# Nanobody contacts along an exposed strand of a UPF0235 protein

An exposed strand offers backbone groups that can trade water for hydrogen bonds to a binder, but that binder must also accommodate the side chains around them. On the UPF0235 protein HED60_04115 from Planctomycetota, the site combines such a strand with flanking loops, nearby lysines and a partly nonpolar helical surface. The problem is to fit polar and nonpolar chemistry together in a small space.

Target sequence: MDVKVVPGGSRDQIVGRLGEALKIKVSAPPEGGKANAAVCALLAKTLGVAKRDVQIVAGHSQPNKQVAIRGADSGKIQELLSP

Starting nanobody (VHH): QVQLQESGGGLVMTGGSLRLSCAVSGRTSSLSAVAWFRQAPGKEREFVSGMRFSLGIKYSADSVKDRFTISRDKTKNTVYLQMNSLKPEDTAVYYCAAALPRHELDFDEPGDFDYWGQGTQVTVSS

Computed backbone of the complex, before any changes:
Amino acid sequence: MDVKVVPGGSRDQIVGRLGEALKIKVSAPPEGGKANAAVCALLAKTLGVAKRDVQIVAGHSQPNKQVAIRGADSGKIQELLSP
Amino acid sequence: QVQLQESGGGLVMTGGSLRLSCAVSGRTSSLSAVAWFRQAPGKEREFVSGMRFSLGIKYSADSVKDRFTISRDKTKNTVYLQMNSLKPEDTAVYYCAAALPRHELDFDEPGDFDYWGQGTQVTVSS
């Protein structure tokens, strides 16, 4: 799953679909790994999976990231990508 | 279309609680999200708490996340904001807002919301 991470939010949130990527806004600063942890925690909570089942596999230091998600319901993923 | 009416505001002491209500009427089945915003004098309108109806996703601003809880009663078409442990900096006019379906909905952007109530004043005294 491709993700675009945007800083400066009042709260971690899934904003919606940006092209083929899921746009995620975080309140944490981009450095120090806190943004990556916030992205994984937000996706795990939203999709009802364990935090360990959501891992960043590419783009660790960049706003464009690839996230691997194990055990997520495909219907929930489609609902998440819908308007 | 859709009409929003807030109620439940008032004067409360620091540490107290209030529950705001937002009655939603009209074509309510067309809505995809609701949110509470607030505006203090001399400040911009800011996000407080909101929800997307799909997946039951709820968000709250970090400044209120452990103190405020949004909820919805679908049978009454009413959205609530439970405000606990109130502080003087929570003093503001609180607005209910609702959105039609969109590809992007940023809860930090009031302009992404299509319908607005008139607001209810909350005053937290020390």
């Amino acid at each position: 799953m491709d993700v675009k991470v945007v800083p400066g939010g009042s709260r971690d949130q899934i904003v919606g679909r940006l092209g083929e990527a899921l746009k995620i806004k975080v309140s944490a600063p981009p450095e120090g790994g806190k943004a990556n942890a916030a992205v994984c925690a937000l996706l795990a909570k939203t999709l009802g999976v364990a935090k360990r089942d959501v891992q960043i596999v590419a783009g660790h230091s960049q706003p464009n990231k690839q996230v691997a998600i194990r055990g997520a319901d495909s219907g929930k993923i489609q609902e998440l990508l819908s308007p | 279309q859709v009409q929003l009416q807030e109620s439940g505001g008032g004067l409360v002491m620091t540490g107290g609680s209030l529950r705001l209500s937002c009655a939603v009427s009209g074509r309510t089945s067309s809505l995809s999200a609701v949110a509470w915003f607030r505006q203090a004098p001399g400040k911009e309108r800011e996000f407080v708490s909101g929800m997307r109806f799909s997946l039951g996703i709820k968000y709250s601003a970090d400044s209120v996340k452990d103190r405020f809880t949004i909820s919805r009663d679908k049978t009454k078409n009413t959205v609530y904001l439970q405000m606990n442990s109130l502080k003087p900096e929570d003093t503001a006019v609180y607005y209910c807002a609702a959105a039609l379906p969109r590809h992007e909905l940023d809860f930090d952007e009031p302009g992404d919301f299509d319908y607005w109530g008139q607001g209810t004043q909350v005053t937290v005294s020390s």

Numbering runs sequentially along each chain and follows no antibody scheme. All structures and outcomes here come from computation and have not been tested experimentally. Every mutation is in the nanobody, and each variant is compared with the parent sequence, meaning the best design up to that point.

## 1. R52→K

R52, in CDR2, hydrogen-bonds to the backbone of target I14 and V15. The variant outperforms the starting design in silico and becomes the parent sequence. Lysine makes the same bonds and keeps the positive charge. Its smaller tip may fit the strand better, but the contacts do not explain the gain.

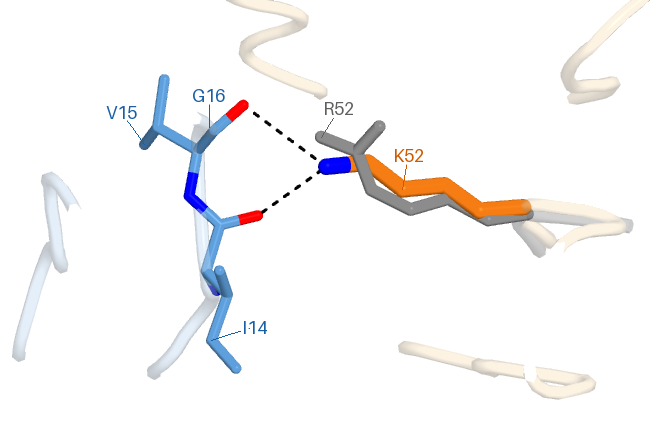
R52→K beside target I14, V15 and G16, with the old side chain gray, the new one orange and target residues blue. Only one of the repeated predictions is pictured each time, with dashes for its possible hydrogen bonds; the discussion ignores those that don't recur across predictions.

## 2. D106→Y

D106, in CDR3, forms a hydrogen bond with target Q13 and a salt bridge with target K25. Predicted affinity is far lower with tyrosine, and the parent sequence stays. The variant cannot be placed reliably on the target, so any explanation is tentative: a bulky neutral ring may be a poor substitute for a small acid beside lysine.

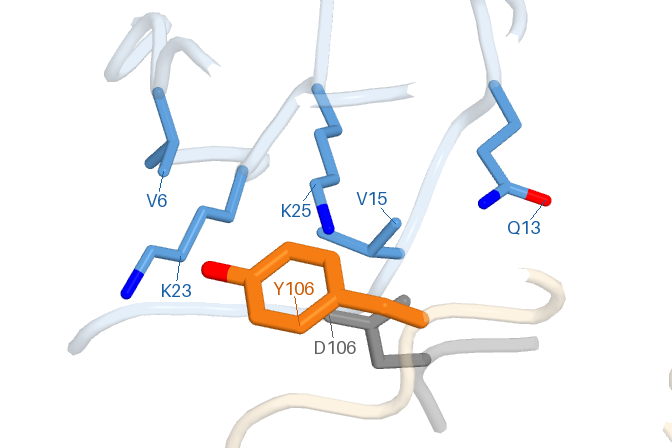
D106→Y with target Q13, V15, K23 and K25.

## 3. L55→N

L55, in CDR2, rests against the target's helical residues K76, E79 and L80. This variant underperforms badly in silico and is dropped. Asparagine only grazes E79, and the neighboring binder residue S54 no longer packs there. A short polar amide probably cannot cover this surface as leucine does.

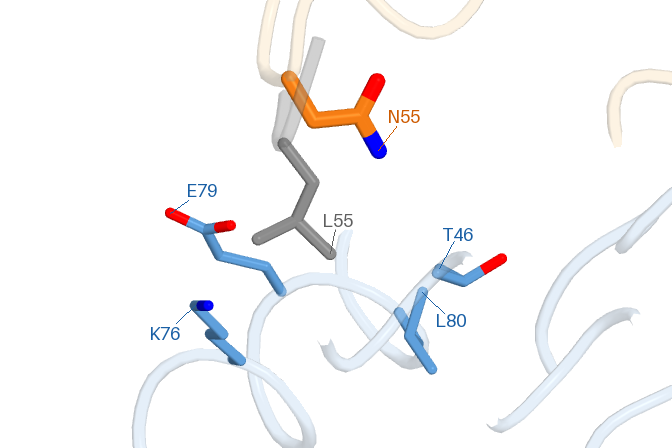
L55→N near target K76, E79 and L80.

## 4. E104→Q

E104, in CDR3, touches target V15 and forms a salt bridge with target K23. The mutation is expected to enhance affinity and joins K52 in the parent sequence. Glutamine keeps the V15 contact, gives up the salt bridge and hydrogen-bonds to the backbone of target R17. An amide can donate hydrogen bonds, which a carboxylate cannot, and the new bond may be worth more than an ion pair competing with water.

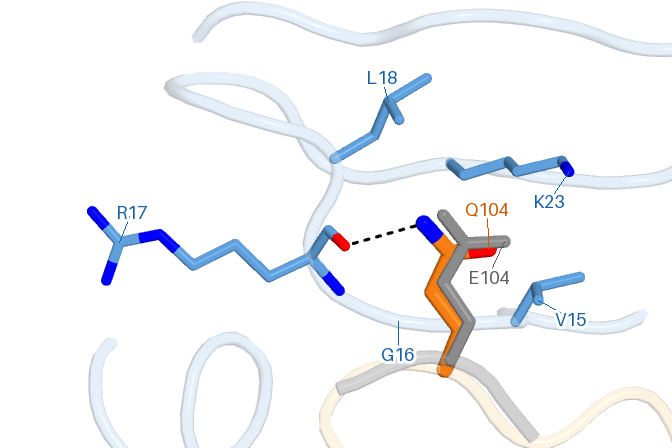
E104→Q among target V15, R17 and K23.

## 5. L55→H

Binder L55 still lies against target K76, E79 and L80. With histidine, predicted affinity is lower, so leucine stays. Of these residues, the ring reaches only L80. Hydrogen bonds from binder S54 to target E79 and from binder Y59 to the target I14 backbone also disappear, suggesting that a flat polar ring unsettles the surrounding loop.

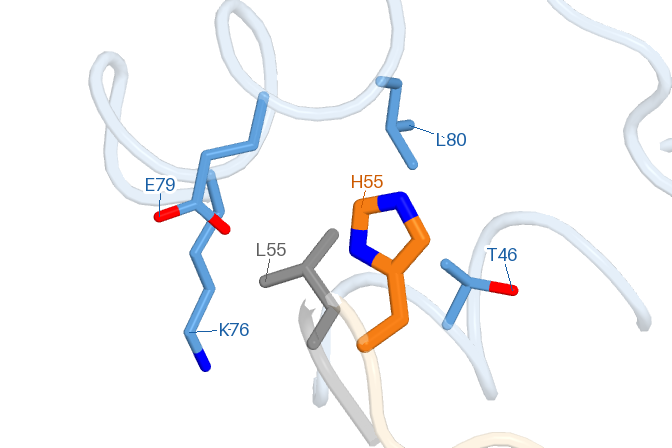
L55→H alongside target K76, E79 and L80.

## 6. D106→Y

Tyrosine again replaces the aspartate that engages target Q13 and K25, now with Q104 present. The variant underperforms in silico and is not kept. The ring leans on target V15 and K25, while binder Q104 gains contact with target K23 and binder L105 bonds to target Q13. These gains apparently cannot offset losing the salt bridge, binder K52's bonds to the strand and binder D108's bond to the target S10 backbone.

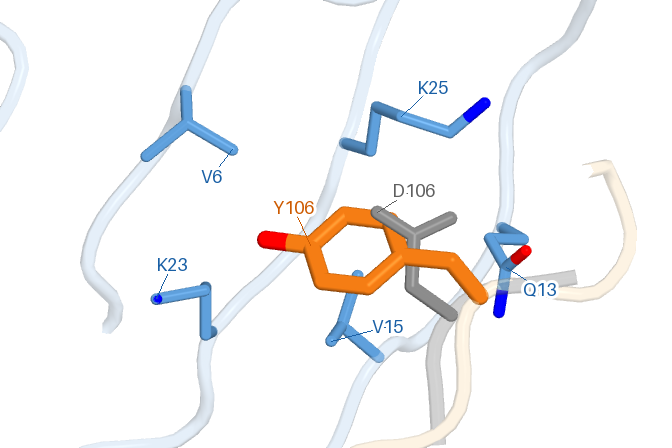
D106→Y, in the Q104 background, with target Q13, V15, K23 and K25.

## 7. Y59→W

Y59, in CDR2, lies against target R11 and Q13 and hydrogen-bonds to the backbone of target I14. Tryptophan is expected to reduce affinity sharply, and tyrosine is retained. The larger ring touches all of those residues, and binder D108 gains contact with target G9, but the I14 hydrogen bond is gone. Extra surface seems a poor exchange for a well-placed hydroxyl.

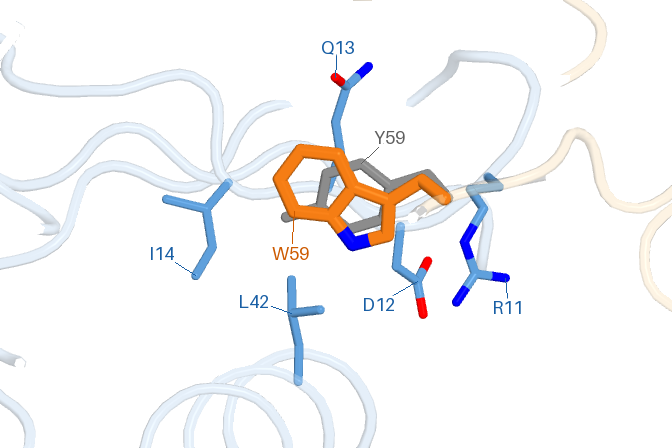
Y59→W beside target R11, Q13 and I14.

## 8. H103→Y

H103, in CDR3, pairs backbone to backbone with target R17 and touches target P83. Predicted affinity is higher with tyrosine, which is carried forward with K52 and Q104. The backbone bond survives, and the ring now contacts R17 and S82 of the target as well as P83. Binder D106 and D108 also settle against target K25 and G9, respectively. The larger ring probably helps by spanning the strand and the target's C-terminal end.

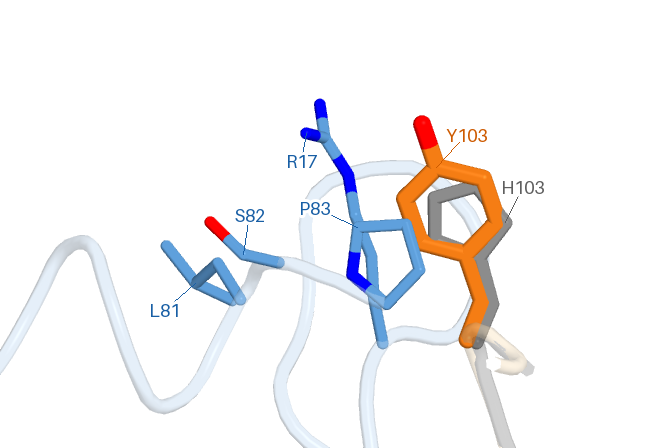
H103→Y with target R17, S82 and P83.

## 9. F107→W

F107, in CDR3, sits against target Q13 and hydrogen-bonds to it through the binder backbone. The variant underperforms in silico, leaving the parent sequence unchanged. Tryptophan keeps both interactions, and binder Q104 and D108 gain contacts with target G16 and R11, respectively. However, binder K52, Y59 and D62 lose interactions with target V15, R11 and S10, in that order. The extra bulk may shift the interface.

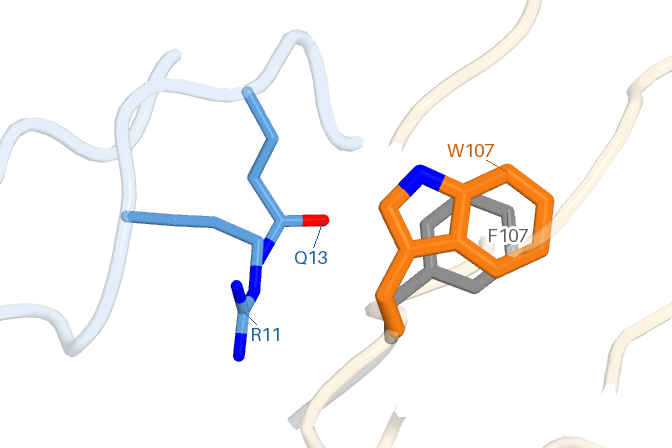
F107→W near target R11 and Q13.

## 10. D108→S

D108, in CDR3, touches target G9, hydrogen-bonds to target S10 and Q13, and forms a salt bridge with target K25. Serine is expected to reduce affinity and is not adopted. It merely brushes Q13, while binder D62 and F107 lose their packing against target R11 and Q13, respectively. Serine likely lacks both the reach and the charge to hold this network together.

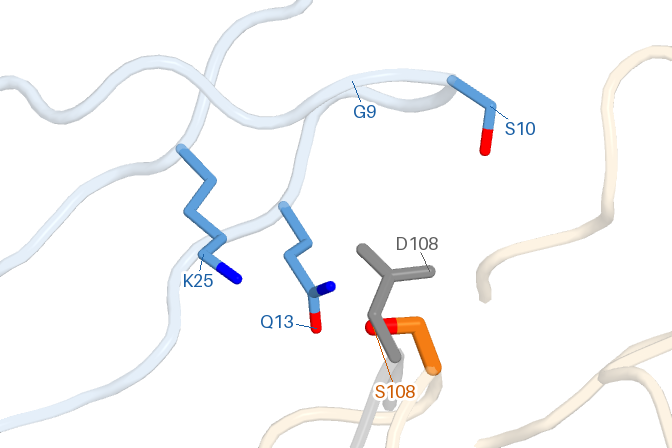
D108→S among target G9, S10, Q13 and K25.

## 11. Y59→R

Binder Y59 covers target R11 and Q13 and bonds to the target I14 backbone. Predicted affinity falls steeply with arginine, so the parent sequence stands. No dependable bound arrangement emerges. Losing the ring and its hydroxyl, while placing a positive charge near target R11, is a plausible but unconfirmed cause.

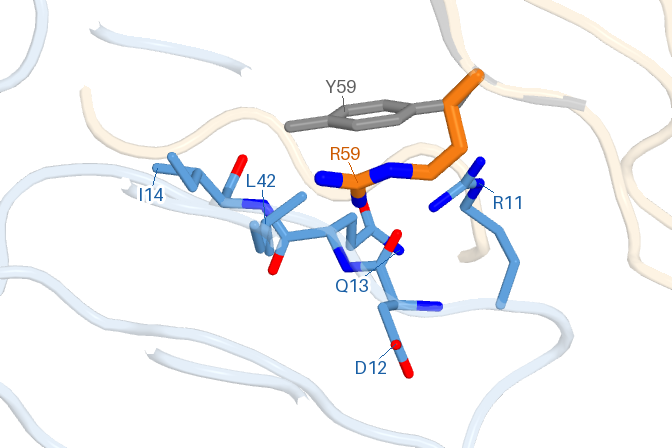
Y59→R laid onto the parent sequence's pose, with target R11, Q13 and I14.

## 12. D106→L

Binder D106 hydrogen-bonds to target Q13 and both touches and pairs its charge with target K25. Leucine underperforms by a wide margin in silico and is discarded. It contacts target Q13 and V15 but makes neither polar bond. Binder S54 and D108 gain interactions, while K52, Y59 and D62 lose some. As with tyrosine, nonpolar contact seems unable to replace the carboxylate.

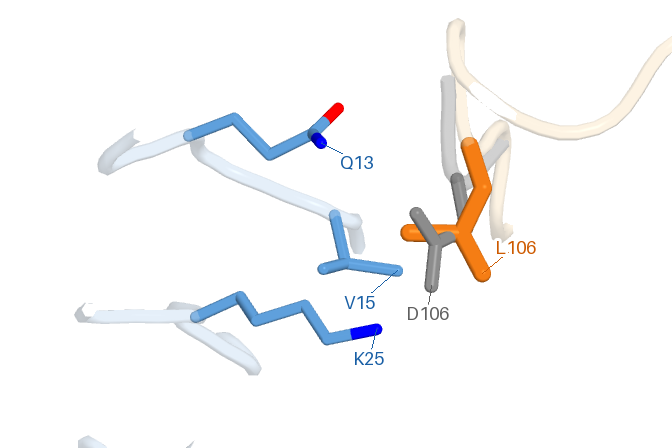
D106→L beside target Q13, V15 and K25.

## 13. S54→R

S54, in CDR2, hydrogen-bonds to target E79. Predicted affinity is essentially unchanged, and the parent sequence keeps serine. Arginine forms no salt bridge with E79 and instead bonds to the backbone of target P83. One peripheral hydrogen bond apparently substitutes for another.

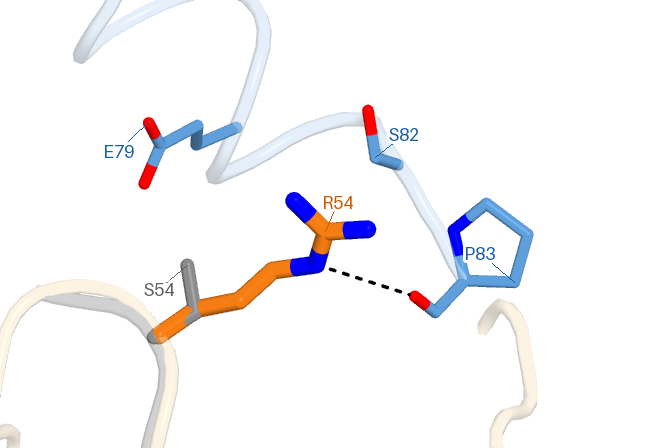
S54→R with target E79, S82 and P83.

## 14. D108→E

Binder D108 links target G9, S10, Q13 and K25. The longer acid is expected to reduce affinity, so aspartate remains. Glutamate preserves the S10 bonds and the K25 salt bridge but loses G9 and Q13. Binder D62 also loses its hold on target S10 and R11, and binder D106 its packing against K25. Taken with serine, this suggests that length matters here as well as charge.

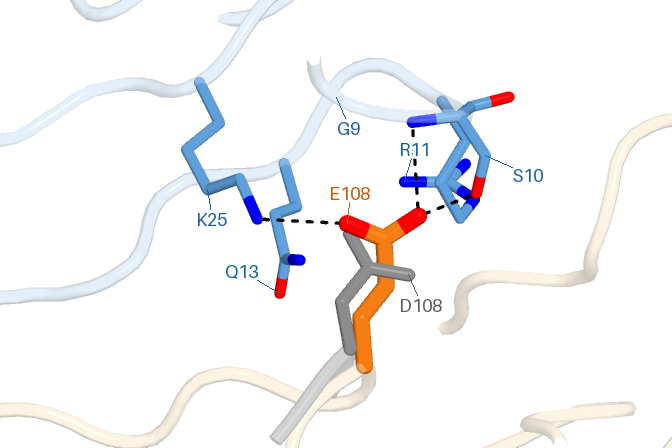
D108→E near target G9, S10, Q13 and K25.

## 15. L55→I

Isoleucine replaces its isomer, the binder leucine that touches target K76, E79 and L80. Predicted affinity is lower, and the mutation is set aside. Isoleucine keeps E79 and L80 but misses K76, and binder S54 loses its hydrogen bond to E79. Branching closer to the backbone probably fits this surface less well, despite the similar hydrophobicity.

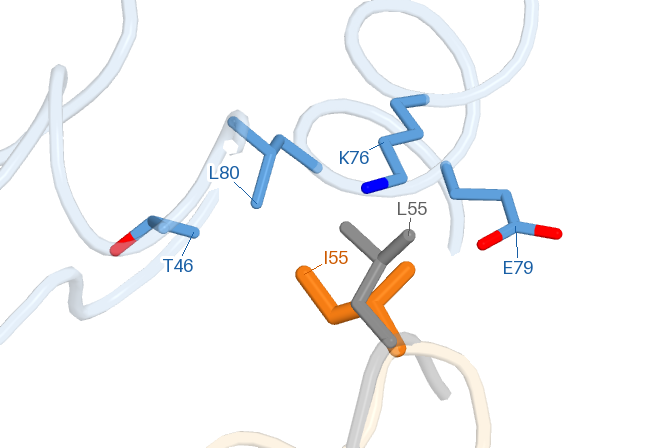
L55→I against target K76, E79 and L80.

## 16. L55→N

Asparagine again replaces the leucine facing target K76, E79 and L80, this time with Q104 and Y103 present. The variant greatly underperforms in silico and is not carried forward. It makes only glancing contact with E79 and L80, while binder K52 loses its bond to target V15 and binder D106 its packing against target K25. The amide again appears too short and polar for this patch.

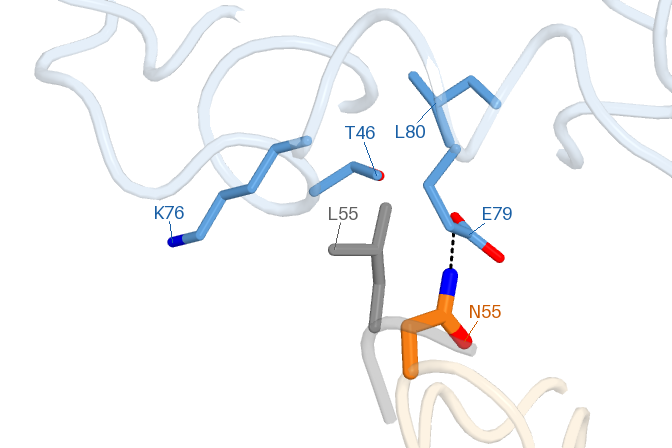
L55→N, in the Q104 and Y103 background, with target K76, E79 and L80.

## What this target wants from a binder

The best design is variant 8, carrying R52→K + E104→Q + H103→Y. Its predicted affinity is far higher than that of the starting nanobody, and its interface is modelled with confidence.

Final sequence: QVQLQESGGGLVMTGGSLRLSCAVSGRTSSLSAVAWFRQAPGKEREFVSGMKFSLGIKYSADSVKDRFTISRDKTKNTVYLQMNSLKPEDTAVYYCAAALPRYQLDFDEPGDFDYWGQGTQVTVSS

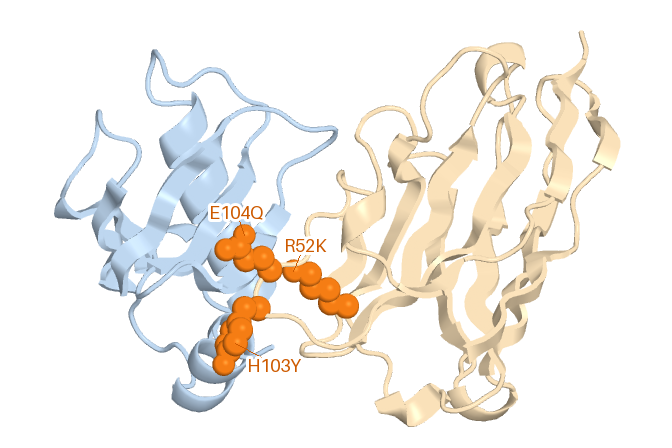
The final complex, with the target pale blue, the binder pale orange and the side chains that differ from the start shown as orange spheres.

The predictions favor hydrogen bonds to the backbone of the target strand from I14 to R17. Binder K52, Y59 and Q104 supply them through lysine, tyrosine and glutamine side chains, and Y103 and L105 through their own backbones. Beside that strand, short acids are preferred at binder 106 and 108, facing target Q13 and K25.

For packing, the predictions favor leucine at binder 55 against the target helix, tyrosine at 103 against the target's C-terminal end, and phenylalanine over tryptophan at 107. Binder 54 accepts serine or arginine. The changes to avoid, by these predictions, are polar or differently branched residues at 55, tryptophan or arginine at 59, loss of either acid at 106 or 108, and a longer acid at 108.